# Substitutions in a minibinder against a Thermococcus PIN domain

Target, a PIN domain-containing protein from Thermococcus: MRENTLLVVNTNVLFSFFGKSTTTRELIFLLSGRLISPKFAIEELYEHKNVIMKKARITPEDFESLISTLREHVMFVEEEFYAEFIPLALEITPDKDDVDFVALSLKINAPLWSNDKRLKEVDEIQVLTTKELLKILGIG

Starting binder, 79 residues: MSSELSPEEQEKLLKVFPEMMDRYDIDIEEIAEQGLSEEDIEILLDQLEGFILMGDNDVTVDEDEAANFLKLIVEFAAQ

The binder's third helix lies against the target's Phe15 to Thr24, reaching Lys55 at one end and Lys131 at the other. The end of its first helix and the following loop meet the target's Asn115 to Arg118.

All structures and effects on binding here are computed, not measured. Each round alters the best design so far and is compared with it. Substituted residues are always the binder's.

## Round 1: arginine in place of Met54

Problem: Met54, in helix 3, packs against the target's Asn12 and Phe15. Does arginine favour or disfavour binding?

Solution: Neither, by prediction, so methionine stays. Arginine keeps that packing and adds a salt bridge to the target's Glu44, but the cost of pulling charges out of water may cancel the gain.

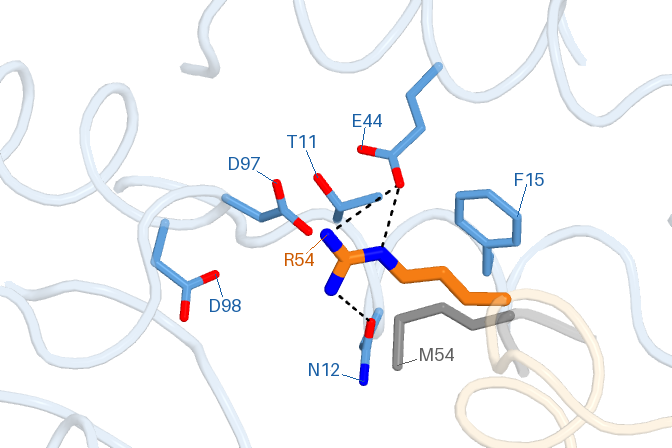
Arginine in place of Met54 near the target's Asn12, Phe15 and Glu44, with the old side chain gray, the new one orange and target residues blue. These views use one predicted model apiece and draw its polar contacts as dashes; the description keeps to bonds found in a majority of the models.

## Round 2: asparagine in place of Ile43, leucine in place of Glu49

Problem: In helix 3, Ile43 rests on the target's Lys131 and Leu134, while Glu49 hydrogen-bonds to the target backbone at Lys20 and Ser21. Is the variant a better or worse binder?

Solution: Worse, as modelled, with no reliable placement on the target. Asparagine gives up nonpolar surface and leucine's side chain cannot hydrogen-bond, so either could be responsible.

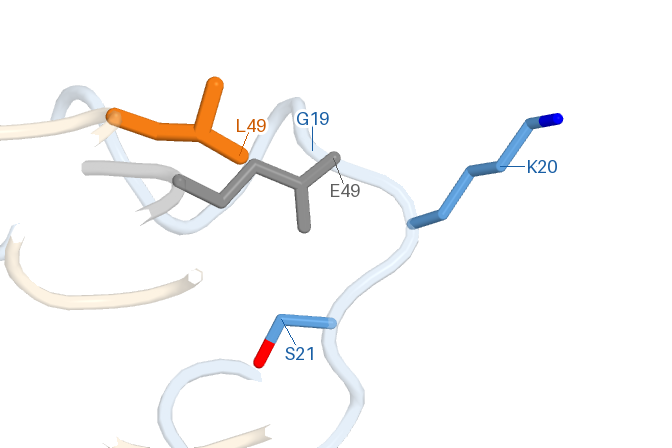
Leucine in place of Glu49, with the target's Gly19, Lys20 and Ser21.

## Round 3: aspartate in place of Leu45

Problem: Leu45, in helix 3, only grazes the target's Ser21. Does aspartate weaken or strengthen the grip?

Solution: The predicted grip is essentially unchanged, and leucine stays. Aspartate is just as peripheral, which probably explains the tolerance.

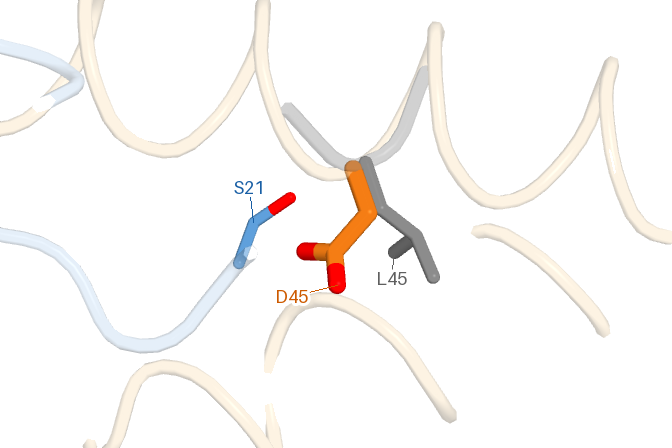
Aspartate in place of Leu45, with the target's Ser21.

## Round 4: tryptophan in place of Asp22, tyrosine in place of Gly55

Problem: Asp22, in helix 1, forms a salt bridge with the target's Lys117. The backbone of loop residue Gly55 hydrogen-bonds to the target's Lys55. What happens to affinity?

Solution: Predicted affinity falls, and the docking becomes uncertain. Lost charge, added bulk or a stiffer loop could each contribute.

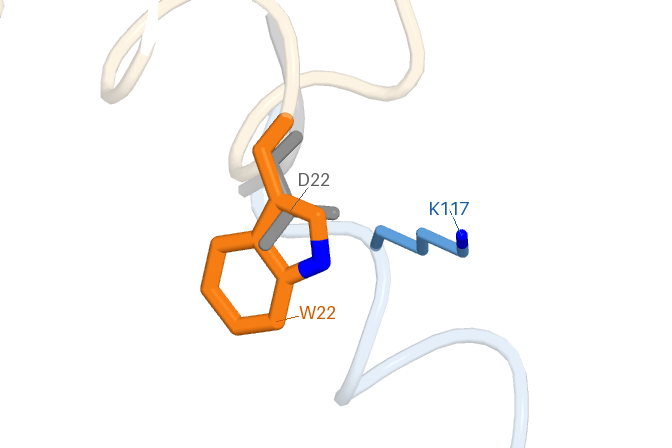
Tryptophan in place of Asp22, with the target's Lys117.

## Round 5: glutamine in place of Glu39, arginine in place of Met54

Problem: In helix 3, Glu39 brushes the target's terminal Gly140, and Met54 rests on the target's Asn12 and Phe15. Would dropping this pair mean missing a better binder?

Solution: Yes, it is predicted to bind better, and both substitutions carry forward. Gln39 hydrogen-bonds to the target's Ile139 backbone, while Arg54 retains the packing. Since arginine alone was neutral, glutamine probably makes the difference, perhaps by offering a hydrogen-bond donor that glutamate lacks.

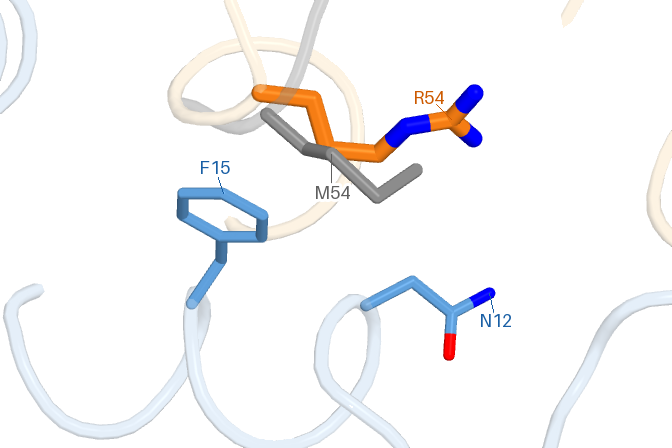
Arginine in place of Met54, with the target's Asn12 and Phe15.

## Round 6: asparagine in place of Arg23

Problem: Arg23, in helix 1, forms a salt bridge with the target's Asp116 but sits near the target's positive Arg118. Might asparagine wreck binding?

Solution: No, it is expected to enhance binding and is kept. Its backbone still bonds to the target's Lys117, and the binder's Tyr24 gains a hydrogen bond to the target's Asn12. Relieved repulsion may outweigh the salt bridges lost here and at the binder's Asp22.

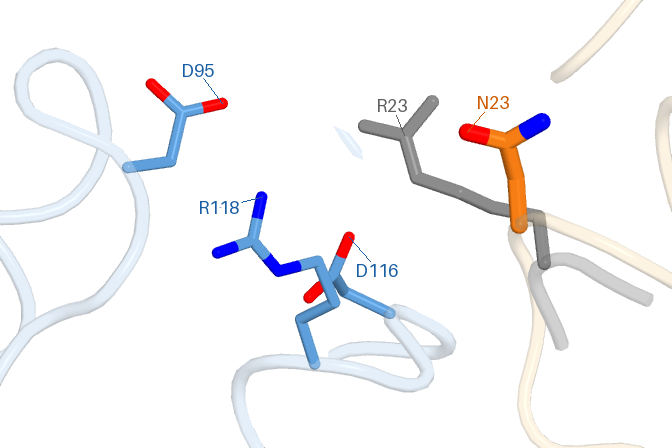
Asparagine in place of Arg23, with the target's Asp95, Asp116 and Arg118.

## Round 7: tryptophan in place of both Met21 and Val59

Problem: Met21, in helix 1, bonds through its backbone to the target's Lys117. Loop residue Val59 skims the target's Lys55. Do the tryptophans favour binding?

Solution: They strongly disfavour it in the prediction. Trp21 keeps the backbone bond, Trp59 finds no stable partner, and the binder's Tyr24 leaves the target's Asn12. Either ring might distort the binder.

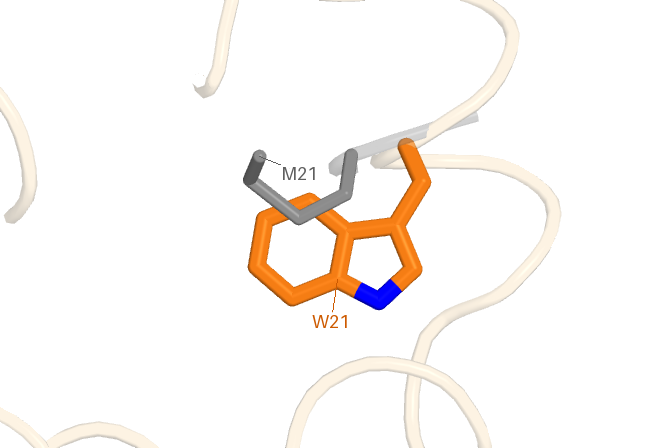
Tryptophan in place of Met21, with no target residue near enough to draw.

## Round 8: arginine in place of Glu49

Problem: Glu49 hydrogen-bonds to the target's Lys20 backbone and to Ser21 beside it. Does arginine make a better or worse binder?

Solution: A worse one, by prediction. Arginine lies against those residues without the hydrogen bonds. This target loop apparently prefers an acceptor, and arginine is a donor.

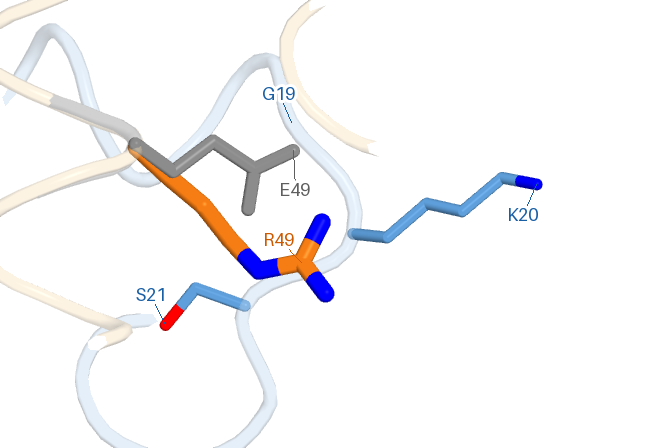
Arginine in place of Glu49, with the target's Gly19, Lys20 and Ser21.

## Round 9: methionine in place of Gln39

Problem: Gln39 hydrogen-bonds to the target's Ile139 backbone. Does methionine weaken or strengthen the grip?

Solution: It greatly weakens the modelled grip. Methionine merely brushes the target's Leu134 and Ile139, suggesting that the amide matters more than side-chain length.

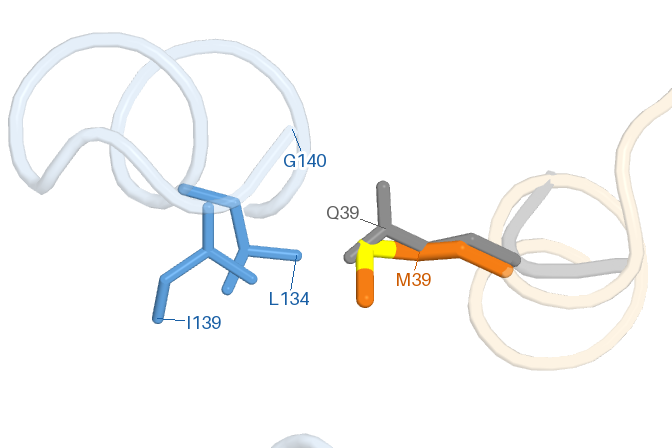
Methionine in place of Gln39, with the target's Leu134, Ile139 and Gly140.

## Round 10: isoleucine in place of Asp46

Problem: Asp46, in helix 3, hydrogen-bonds to the target's Ser21 and Thr24, including the latter's backbone. What does isoleucine do to affinity?

Solution: Predicted affinity drops sharply, and no dependable pose emerges. A carboxylate suits this cluster of hydroxyls and backbone amides, which isoleucine probably leaves unsatisfied.

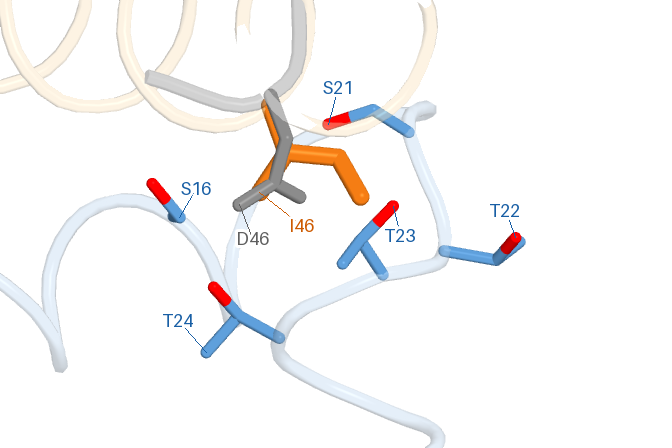
Isoleucine in place of Asp46, overlaid on the earlier pose, with the target's Ser16 and Ser21 to Thr24.

## Round 11: leucine in place of Asp25, phenylalanine in place of Glu49

Problem: Loop residue Asp25 forms a salt bridge with the target's Lys120, near the target's negative Glu132. Glu49 bonds to the target's Lys20 and Ser21. Would discarding this pair forfeit a better binder?

Solution: No, predicted binding declines. Leu25 still touches the target's Lys120, and Phe49 rests on the target's Gly19 and Ala56. Packing seems a poor exchange for the lost polar bonds, though the effects cannot be separated.

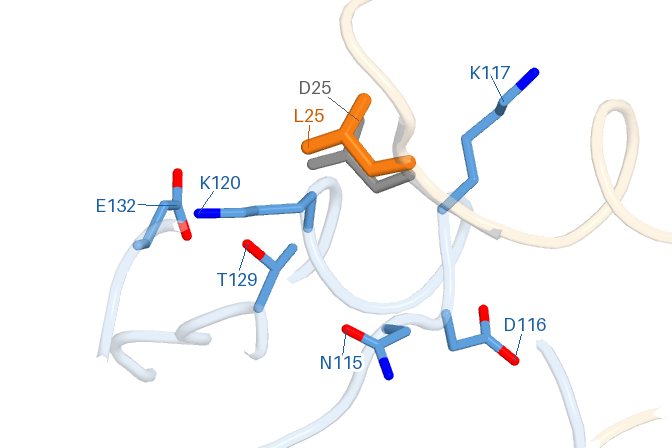
Leucine in place of Asp25, with the target's Asn115, Lys117, Lys120, Thr129 and Glu132.

## Round 12: histidine in place of Asn57

Problem: Loop residue Asn57 hydrogen-bonds to the target's Lys55 through both backbone and side chain. Is histidine cause for worry?

Solution: Yes, binding is predicted to worsen greatly. Histidine hardly reaches the lysine, and the binder's Asp25 loses its salt bridge. The ring probably cannot reproduce the compact amide's geometry.

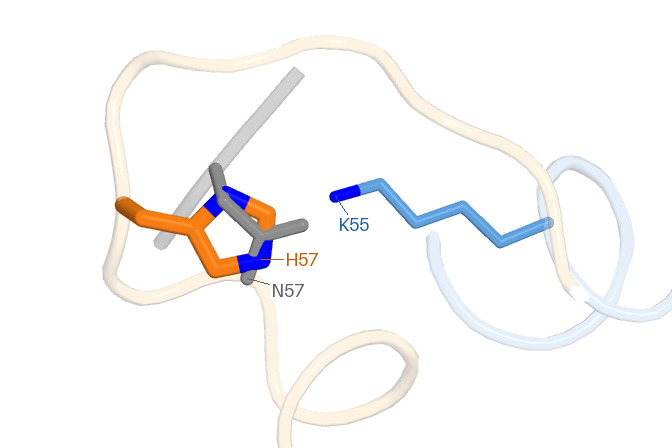
Histidine in place of Asn57, with the target's Lys55.

## Round 13: valine in place of Ile43

Problem: Ile43 packs against the target's Lys131 and Leu134. Does valine favour or disfavour binding?

Solution: Neither, as computed, so isoleucine stays. Valine settles on the target's Thr130 instead, suggesting that a slightly smaller nonpolar group suffices.

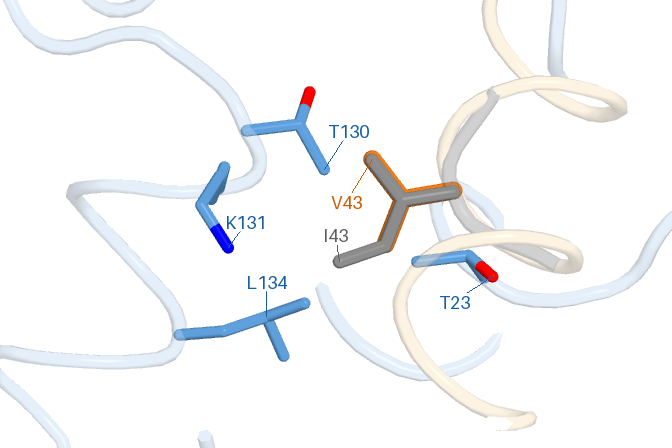
Valine in place of Ile43, with the target's Thr23, Thr130, Lys131 and Leu134.

## Round 14: tyrosine in place of Leu53

Problem: Leu53, in helix 3, nestles among the target's Phe15, Phe18, Lys55 and Ala56. Does tyrosine make a better or worse binder?

Solution: A far worse one, by prediction, with no trustworthy pose. This largely nonpolar pocket is probably too tight for the ring and ill-suited to its hydroxyl.

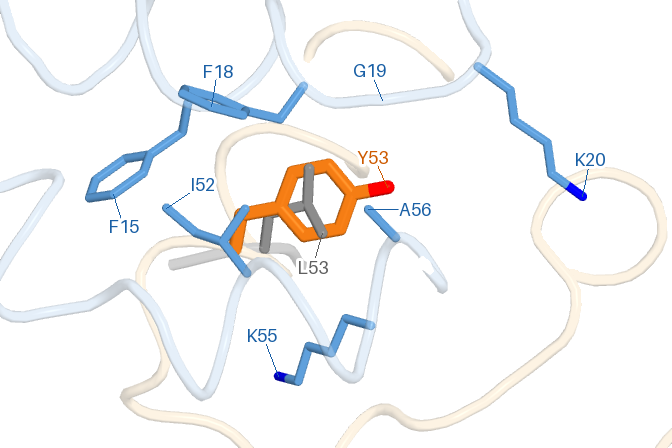
Tyrosine in place of Leu53, with the target's Phe15, Phe18, Lys55 and Ala56.

## Round 15: valine in place of Ile31

Problem: Ile31, in helix 2, makes only glancing contact with the target's Lys131. Does valine weaken or strengthen the grip?

Solution: The predicted grip weakens greatly, and the placement becomes unreliable. Target contacts do not explain this; isoleucine may support the binder's own fold.

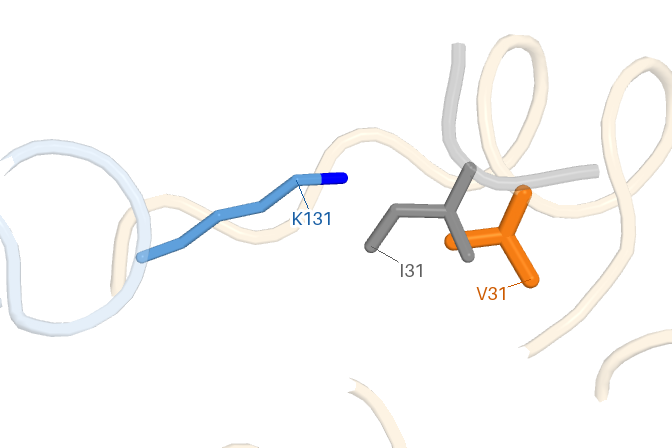
Valine in place of Ile31, overlaid on the earlier pose, with the target's Lys131.

## Round 16: proline in place of Asp62

Problem: Loop residue Asp62 forms a salt bridge with the target's Lys20. What does proline do to affinity?

Solution: It raises predicted affinity and carries forward. Proline itself scarcely touches the target, but the binder's Thr60 now hydrogen-bonds to the target's Arg57, and Val61 packs on the target's Lys20. A stiffer loop may position these neighbours better.

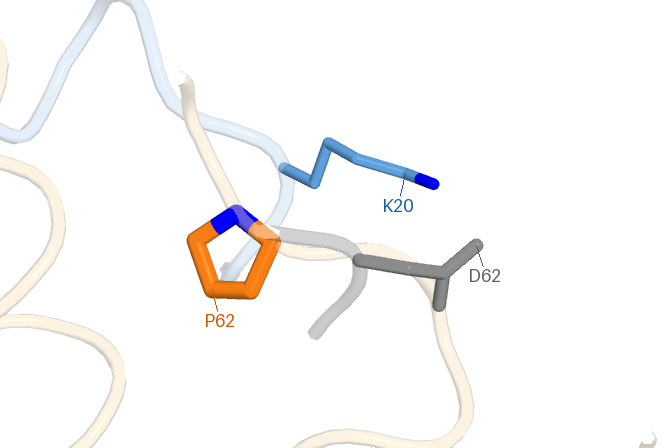
Proline in place of Asp62, with the target's Lys20.

## Round 17: threonine in place of Glu63

Problem: Loop residue Glu63 forms salt bridges with the target's Lys20 and Arg57. Would passing over threonine mean missing a better binder?

Solution: No, modelled binding declines. Threonine hydrogen-bonds to the target's Lys55 backbone instead, which apparently fails to replace the charge pairing.

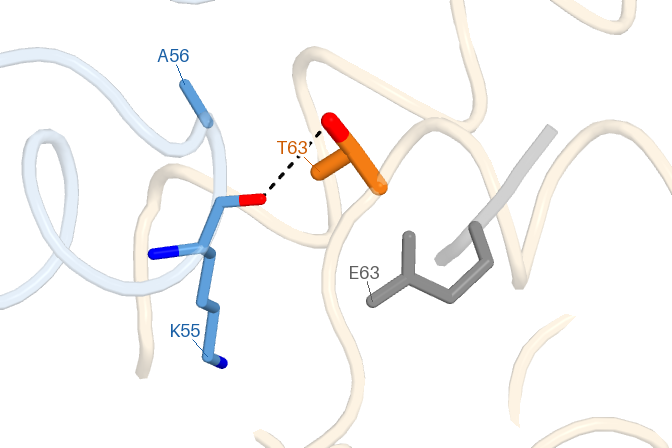
Threonine in place of Glu63, with the old binder overlaid on the new pose, beside the target's Lys55 and Ala56.

## Round 18: arginine in place of Tyr24

Problem: Loop residue Tyr24 hydrogen-bonds to the target's Asn12 and packs against the target's Asn115. Could arginine spoil binding?

Solution: Yes, predicted binding worsens sharply, leaving no credible pose. A flexible, positive side chain probably cannot replace a flat ring and hydroxyl so near the target's Lys117.

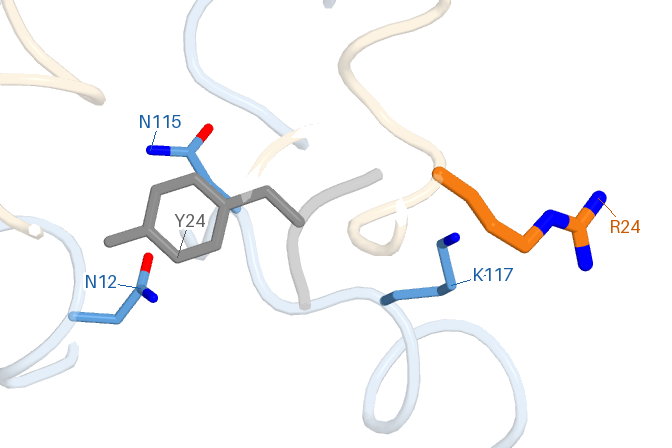
Arginine in place of Tyr24, overlaid on the earlier pose, with the target's Asn12, Asn115 and Lys117.

## The final design

The best design overall: MSSELSPEEQEKLLKVFPEMMDNYDIDIEEIAEQGLSEQDIEILLDQLEGFILRGDNDVTVPEDEAANFLKLIVEFAAQ

It carries Asn23, Gln39, Arg54 and Pro62. It is predicted to bind far better than the starting design, with a confidently modelled interface.

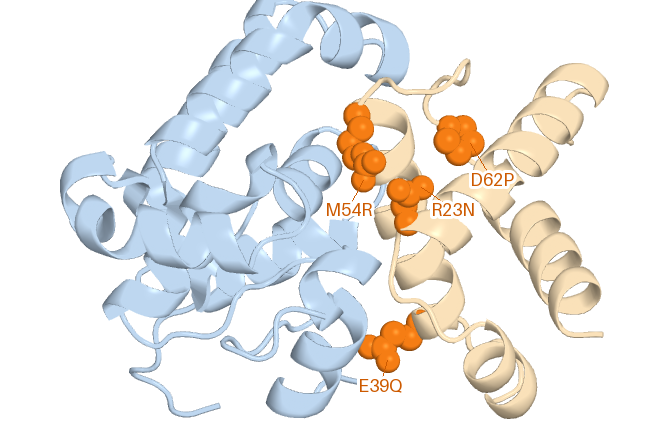
The final complex, with the target pale blue, the binder pale orange and the substituted side chains as orange spheres.

## What this target wants

The predictions favour a helix anchored by Leu53 in the target's Phe15 and Phe18 pocket, with carboxylates at binder positions 46 and 49 facing the target's Lys20 to Thr24. Position 43 takes isoleucine or valine, and position 39 prefers an amide that can reach the target's Ile139 backbone. Positions 45 and 54 appear more forgiving.

Around that helix, they favour the binder's Tyr24 against the target's Asn12, neutral asparagine at 23, and Asn57 against the target's Lys55. Proline at 62 and glutamate at 63 suit the loop facing the target's Lys20 and Arg57.

They argue against a bulky ring at 53, nonpolar replacements for hydrogen-bonding side chains, arginine at 23, 24 or 49, and trimming Ile31, however little it touches the target.